# Mutations in a nanobody designed against an Obtectomera chemosensory protein

Target chemosensory protein: MTENNKYLGNIGVLPETLATACGRCNPKQKTIVRKLLLGIRSKSEPRFLELLDKYNPDRSNRDALYAFLVTGA

Starting nanobody (numbered sequentially, as is the target): EVQLVESGGGVVQPGGSLRLSCAASGSISDSNIMAWYRQAPGKQRELVALITSSGRIISADSVKGRFTISRVNAKDTVYLQMNSLRPEDTALYYCYMLQRGRRSINDYWGQGTLVTVSS

Predicted structure:
Amino acid sequence: MTENNKYLGNIGVLPETLATACGRCNPKQKTIVRKLLLGIRSKSEPRFLELLDKYNPDRSNRDALYAFLVTGA
Amino acid sequence: EVQLVESGGGVVQPGGSLRLSCAASGSISDSNIMAWYRQAPGKQRELVALITSSGRIISADSVKGRFTISRVNAKDTVYLQMNSLRPEDTALYYCYMLQRGRRSINDYWGQGTLVTVSS
């Protein structure tokens, strides 16, 4: 694993991206993370919601995550 | 369960203005996201503007400075003020709501209101 790809190939970065709504992501990372999150939701929406509740429990942050999922920004 | 009804579309000349309204059958204060999308003939539906429950706004680059989304929770209504309209703004405009349900993320769409910009 290269350190340059820790966002892409490592599920370990997922908690941070959920908690911050990809708030520290650059544009390339936003595209990749958004695609990953939409894929998780598509595979199992109940599991996606469990991850949100665990890592992004605050409604204000969760609304930012929903906006990120909808727009990519 | 929630119904969204758009109004305010019409025919307008380039440079003109329109104000779209989206009336919800339920409380929009419980929504996470309210948005306007548009779809021109033969094109994919695209985001125009989005407003979160906290009031954060995101707009497409193509409409920044010209279109303003707003919400009035007491009226369960979302608005899109469209100024300096151009022919390329011609589209069917849809209201959209995203709301976290108990076990799902619920998406609600209106039927759309047509905006035609032509001389």

All structures and mutational effects were obtained by computation, not by experiment.

## Arg100Trp and Ile105Gly

In the binder's CDR3, Arg100 formed a salt bridge with target Asp53 and lay against Leu49 and Tyr66, near the like-charged Arg62. Binder Ile105 rested on target Arg41, Phe48, Leu49 and Tyr66, with a backbone hydrogen bond to Glu45. The binder bearing Arg100Trp and Ile105Gly was predicted to stick to the target far worse than its parent, the starting design. No reliable complex emerged. Tryptophan cannot form the salt bridge and glycine has no side chain to bury, so either loss may have been responsible.

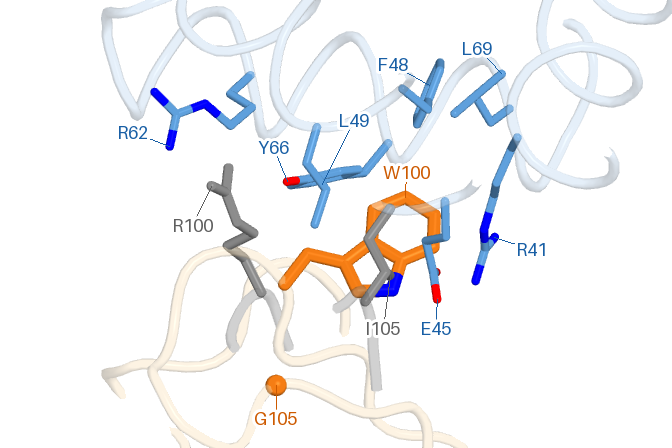
Arg100Trp and Ile105Gly overlaid on the parent's pose near target Phe48, Leu49 and Tyr66, with old side chains gray, new ones orange and target residues blue. These views use one predicted model apiece and draw its polar contacts as dashes; some don't hold up in repeat predictions, and the text doesn't count them.

## Asn32Tyr, Leu50Gln and Arg100Gln

Binder Asn32 (CDR1) hydrogen-bonded to target Asp63 and touched Tyr66, Leu50 (CDR2) covered target Ala67 and Val70, and Arg100 paired with target Asp53. This variant was flagged as probably binding far more loosely than the parent. Its placement was uncertain. Added bulk at 32, polarity against a nonpolar patch and the lost charge were all plausible causes.

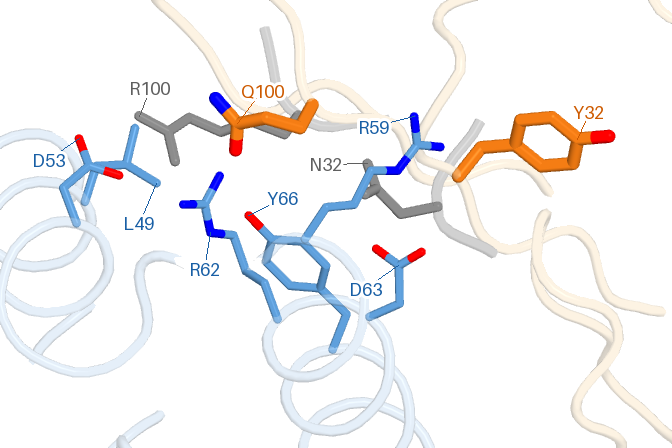
Arg100Gln and Asn32Tyr overlaid on the parent's pose near target Asp53, Asp63 and Tyr66.

## Ser31Glu, Arg102Gly and Ile105Leu

Binder Ser31 (CDR1) made a backbone hydrogen bond to target Arg59, Arg102 (CDR3) had no stable partner, and Ile105 occupied the patch around target Phe48. Next to the parent, this variant was predicted to bind better, and it became the new parent.

Glu31 formed salt bridges with target Arg59 and Arg62 and a hydrogen bond to Tyr66. Leu105 kept the isoleucine's contacts and added a backbone hydrogen bond to target Arg41, while Gly102 grazed Leu49. Binder Thr52 and Ser54 gained hydrogen bonds to target Asp63 as Asn32 lost its own, and Asn32 and Arg100 eased away from target Tyr66. An acid between neighboring arginines offered a likely explanation, although no mutation was tested alone.

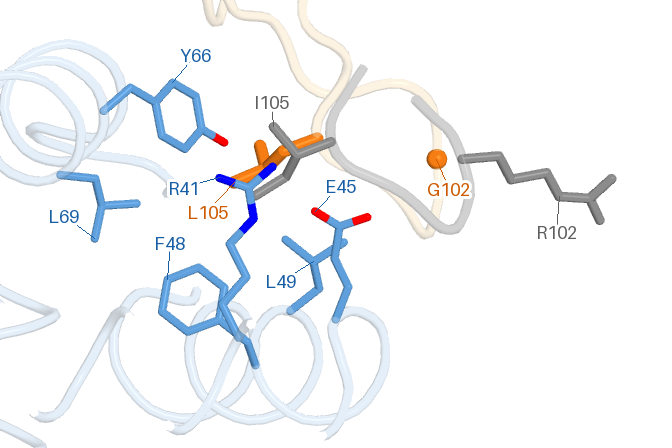
Ile105Leu and Arg102Gly with target Arg41, Glu45, Phe48, Leu49 and Tyr66.

## Ile33Lys and Ser104Ala

Binder Ile33 (CDR1) lay against target Tyr66, Ala67 and Val70, whereas Ser104 (CDR3) only brushed target Glu45 and Leu49. With Ile33Lys and Ser104Ala, the predicted affinity fell sharply. No dependable pose was found. A charge on this nonpolar helical face seemed a likelier cause than the loss of a peripheral hydroxyl.

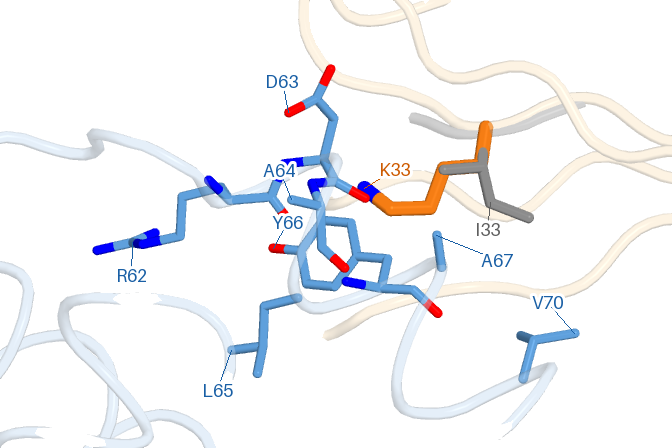
Ile33Lys overlaid on the parent's pose near target Tyr66, Ala67 and Val70.

## Glu31Arg and Ile33Lys

Binder Glu31 paired with target Arg59 and Arg62, and Ile33 covered the nearby nonpolar face. Placing Glu31Arg and Ile33Lys in the parent likely made a much poorer binder. The complex could not be modelled with confidence. Arg31 would be expected to repel the target's arginines, but Lys33, shared with the previous variant, may have sufficed.

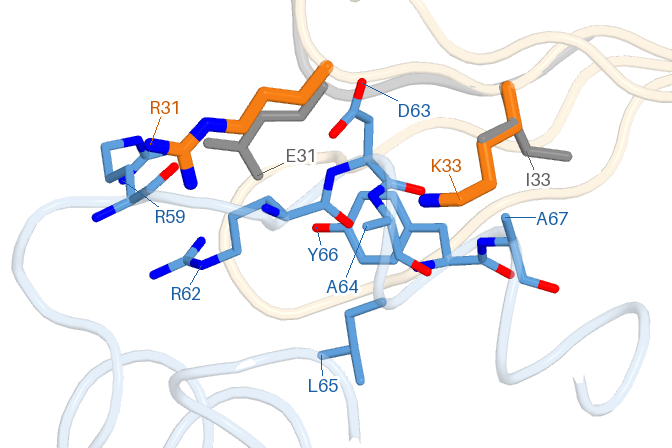
Ile33Lys and Glu31Arg overlaid on the parent's pose near target Arg59, Arg62 and Tyr66.

## Asn32Tyr, Ser104Tyr and Leu105Gln

Binder Asn32 lightly touched target Asp63 and Tyr66, Ser104 skirted Glu45 and Leu49, and Leu105 sat against Arg41, Phe48, Leu49 and Tyr66. The binder bearing Asn32Tyr, Ser104Tyr and Leu105Gln was predicted to hold the target far less well than the parent. It had no well-defined pose. Glutamine probably suited the hydrophobic patch poorly, and the tyrosines may have crowded the interface.

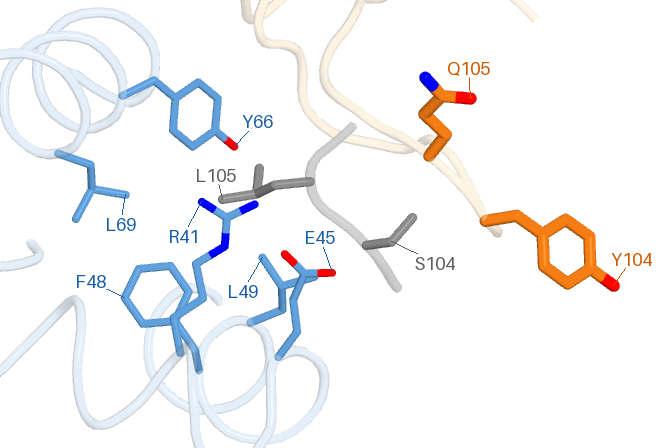
Leu105Gln and Ser104Tyr overlaid on the parent's pose near target Glu45, Phe48 and Leu49.

## Thr52Arg, Arg56Lys and Ser104Asp

In CDR2, binder Thr52 hydrogen-bonded to target Asp63 and Arg56 leaned on target Ala64, while in CDR3 Ser104 lay near target Glu45. This variant was flagged as probably binding much more weakly than the parent. No trustworthy arrangement was obtained. Arginine may have been too long for position 52 despite its complementary charge, and Asp104 may have repelled target Glu45.

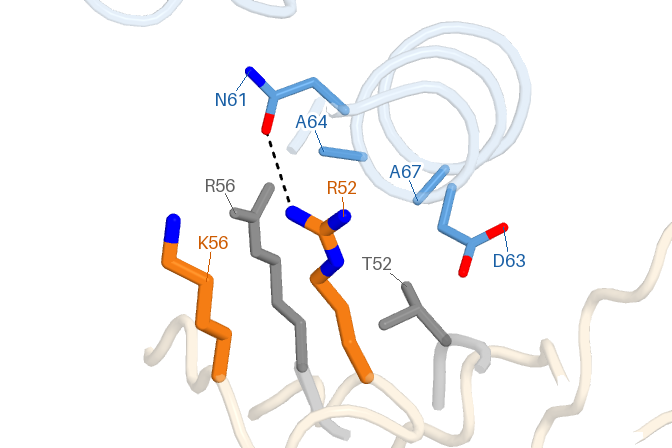
Thr52Arg and Arg56Lys with target Asn61, Asp63, Ala64 and Ala67.

## Leu50Asp, Arg100Ile and Leu105Arg

Binder Leu50 contacted target Ala67, Arg100 bridged to Asp53, and Leu105 covered the Phe48 patch. Next to the parent, the Leu50Asp, Arg100Ile and Leu105Arg variant was predicted to bind far worse. Its binding mode was unresolved. It put charges at nonpolar sites and removed a paired charge, any of which could have been costly.

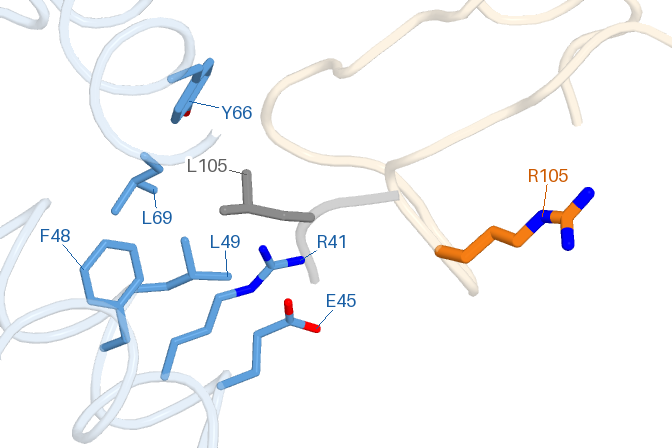
Leu105Arg overlaid on the parent's pose near target Arg41, Phe48, Leu49 and Tyr66.

## Asn106Asp

Binder Asn106 (CDR3) had no persistent contact with the target. With Asn106Asp, the predicted affinity stayed about where it was, and the parent was retained. Asp106 also lacked a partner, consistent with a position outside the interface.

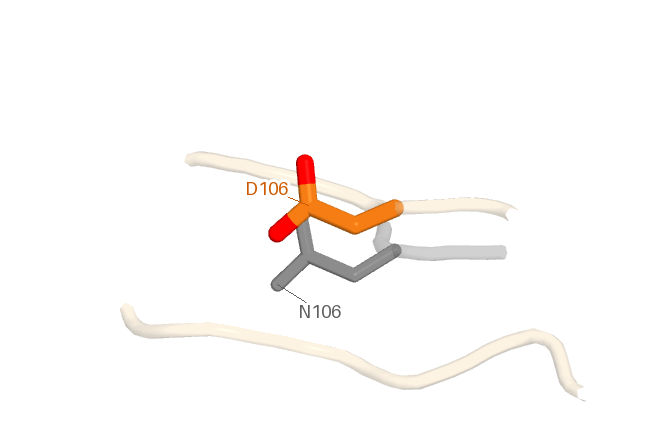
Asn106Asp, with no target residue close enough to be drawn.

## Arg56Ser and Asn106Asp

Binder Arg56 rested on target Ala64, and Asn106 was unengaged. Arg56Ser with Asn106Asp gave a binder likely on par with the parent, which was again retained. Neither new residue held a steady contact, while binder Arg100 regained target Tyr66. Because Asn106Asp alone had been neutral, the contact with Ala64 appeared dispensable.

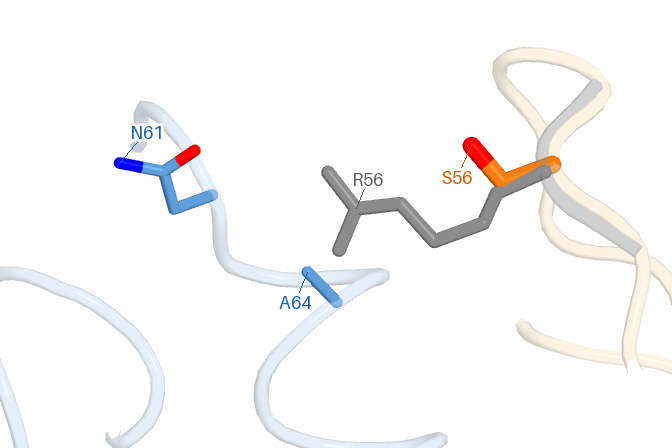
Arg56Ser with target Asn61 and Ala64.

## Leu98Val and Leu105Asn

Binder Leu98 (CDR3) and Leu105 both lay against target Tyr66, and Leu105 also reached Arg41, Phe48 and Leu49. The binder bearing Leu98Val and Leu105Asn was predicted to stick far worse than the parent. No convincing complex formed in the model. A shorter side chain at 98 and a polar one at 105 probably left this hydrophobic surface poorly covered.

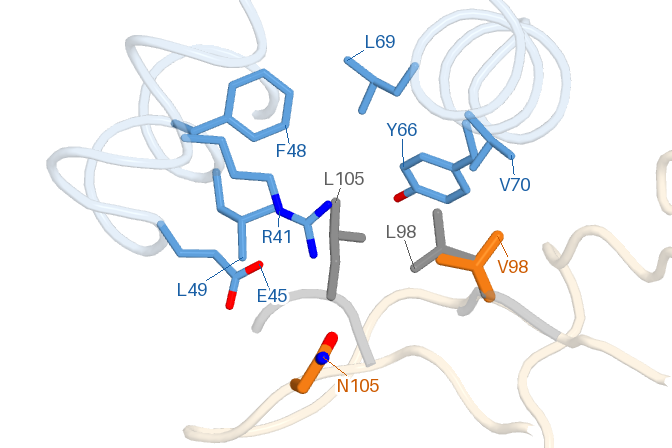
Leu105Asn and Leu98Val overlaid on the parent's pose near target Phe48, Leu49 and Tyr66.

## Thr52Met and Asp107Ser

Binder Thr52 hydrogen-bonded to target Asp63, and Asp107 (CDR3) formed a salt bridge with target Arg41. This variant was flagged as probably binding far more loosely than the parent.

Met52 spread over target Asp63, Ala64 and Ala67 without the hydrogen bond, and Ser107 had no stable partner. Binder Ser54 lost a hydrogen bond to target Asp63, Glu31 separated from target Arg62, and Arg100 approached the like-charged target Arg59. The added nonpolar contact apparently did not offset these polar losses.

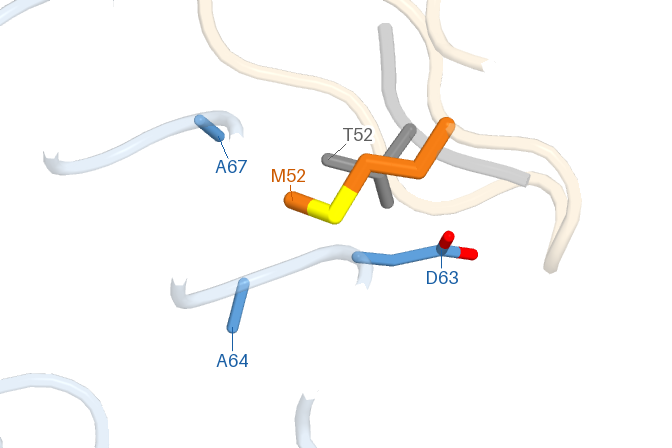
Thr52Met with target Asp63, Ala64 and Ala67.

## Glu31Gln, Ile58Val and Ser104Gly

Binder Glu31 engaged target Arg59, Arg62 and Tyr66, Ile58 (CDR2) touched target Thr71, and Ser104 was peripheral. Next to the parent, this variant was predicted to bind much worse.

Gln31 made only a hydrogen bond to the backbone of target Arg59, and Val58 lost Thr71. Gly104 remained peripheral, and binder Leu50 gained target Val70. Since glutamine resembles glutamate without the charge, the missing salt bridges were a likely contributor.

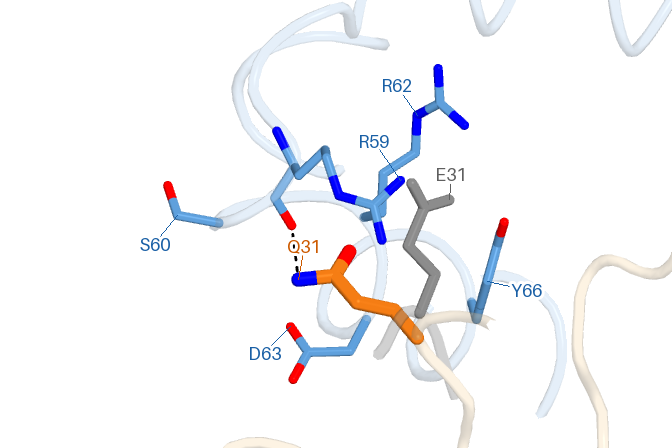
Glu31Gln with target Arg59, Arg62 and Tyr66.

## Glu31Gln and Leu50Tyr

Binder Glu31 paired with target Arg59 and Arg62, and Leu50 lay on target Ala67. With Glu31Gln and Leu50Tyr, the predicted affinity fell steeply.

Gln31 merely skimmed target Arg59, Arg62 and Tyr66. Tyr50 contacted target Ala67 and Thr71, binder Ile58 lost Thr71, and Leu98 gained target Val70. The recurrence of Glu31Gln implicated the lost charge, although its companion mutations could also have contributed.

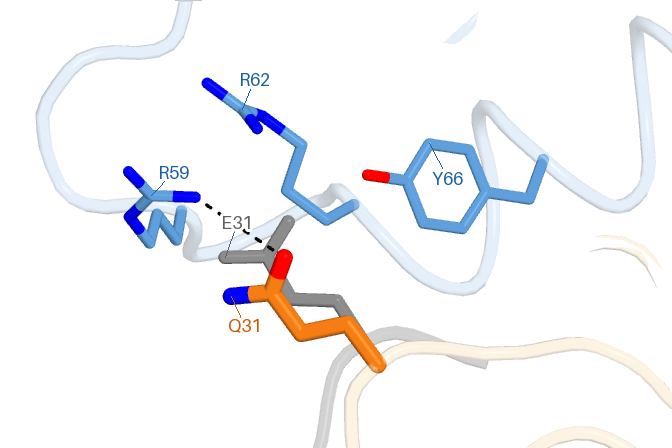
Glu31Gln with target Arg59, Arg62 and Tyr66.

## Ile33Val and Leu98Phe

Binder Ile33 contacted target Tyr66, Ala67 and Val70, and Leu98 contacted Tyr66. Ile33Val with Leu98Phe likely made a better binder than the parent, and both mutations were carried forward.

Val33 kept target Tyr66 and Ala67, while Phe98 spanned Arg41, Tyr66 and Val70. Binder Glu31 and Arg100 settled against target Tyr66 and Leu50 against Val70, but Asp107 lost its salt bridge with target Arg41. The ring probably covered the helical face more fully, perhaps using room left by the smaller valine, though their effects were not separated.

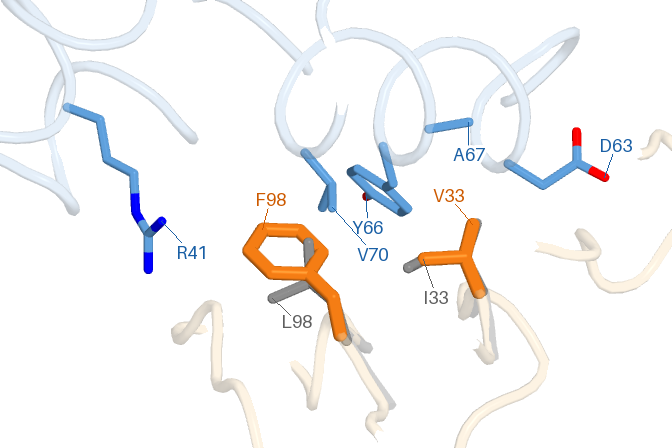
Ile33Val and Leu98Phe with target Arg41, Tyr66, Ala67 and Val70.

## Asn106Asp

In the new parent, binder Asn106 just brushed target Arg41. The binder bearing Asn106Asp was predicted to stick better than this parent and replaced it.

Asp106 made no steady contact. Binder Ser53 gained a backbone hydrogen bond to target Asp63, whereas Glu31 lost its salt bridge with target Arg62 and its contacts with Tyr66. These changes did not explain the gain. Longer-range attraction to target Arg41 was possible, but the same mutation had been neutral in the earlier parent.

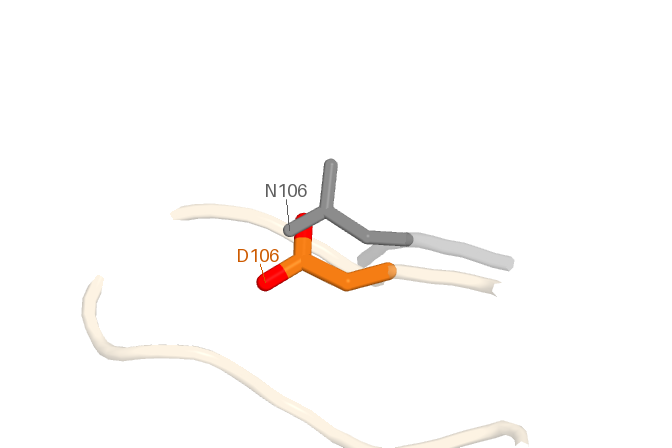
Asn106Asp, with no target residue near enough to be shown.

## Leu50Lys and Leu105Pro

Binder Leu50 covered target Ala67 and Val70, and Leu105 combined side-chain packing with backbone hydrogen bonds to target Arg41 and Glu45. This variant was flagged as probably binding far more weakly than the parent. Its position on the target was indeterminate. Lysine brought charge to a nonpolar site, and proline, which lacks an amide hydrogen, may have disrupted the backbone bonding.

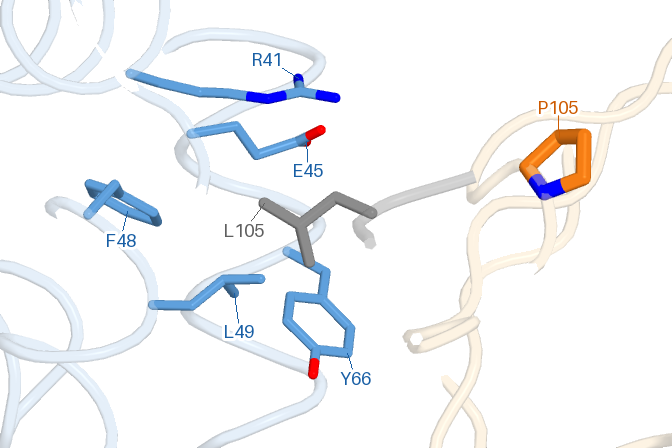
Leu105Pro overlaid on the parent's pose near target Arg41, Glu45 and Phe48.

## Glu31His and Arg56Phe

Binder Glu31 formed a salt bridge with target Arg59 and lay against Arg62, while Arg56 touched target Ala64. Next to the parent, the Glu31His and Arg56Phe variant was predicted to bind far worse. No reliable pose was obtained. Position 56 had tolerated serine, which pointed toward the lost acid at 31, although a bulky phenylalanine could also have interfered.

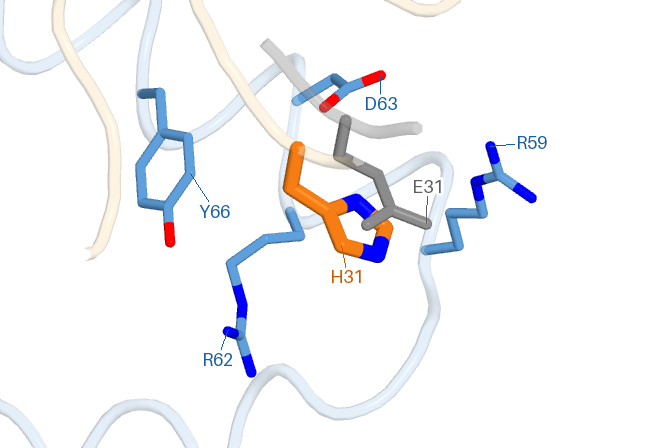
Glu31His with target Arg59, Arg62, Asp63 and Tyr66.

## Final design and requirements of the target

The best design carried Ser31Glu, Ile33Val, Leu98Phe, Arg102Gly, Ile105Leu and Asn106Asp. It had a confidently modelled interface and was predicted to bind far better than the starting nanobody.

Final sequence: EVQLVESGGGVVQPGGSLRLSCAASGSISDENVMAWYRQAPGKQRELVALITSSGRIISADSVKGRFTISRVNAKDTVYLQMNSLRPEDTALYYCYMFQRGGRSLDDYWGQGTLVTVSS

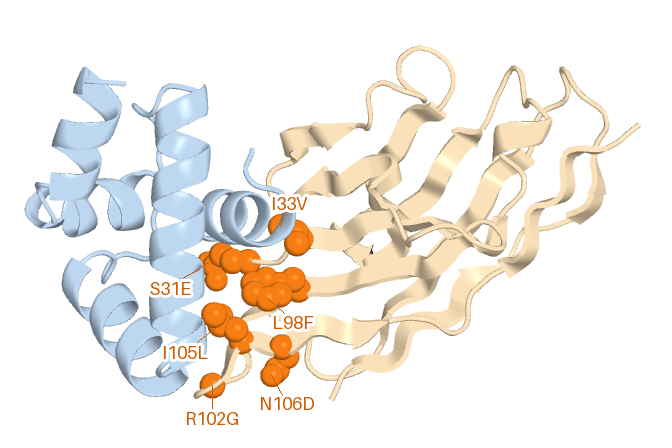
The final complex, with the target pale blue, the binder pale orange and side chains that differ from the start as orange spheres.

The predictions favored hydrophobic coverage of the target's helices around Tyr66. This came from binder Leu105 against target Phe48, Leu49 and Tyr66, Phe98 across Arg41, Tyr66 and Val70, and aliphatic side chains at 33 and 50 over Ala67. Around this core, they favored glutamate at binder position 31 facing target Arg59 and Arg62, and retention of Arg100 opposite target Asp53. Small hydroxyl-bearing residues at binder positions 52 to 54 suited target Asp63. Aspartate at 106 helped only in the later parent, and the contacts of binder Arg56 and Asp107 appeared dispensable.

The predictions disfavored polar or charged residues at binder positions 33, 50 and 105, glycine or proline at 105, long side chains at 52, and loss of the charge at 31 or 100. These changes were all made alongside others, so their individual costs remained inferences.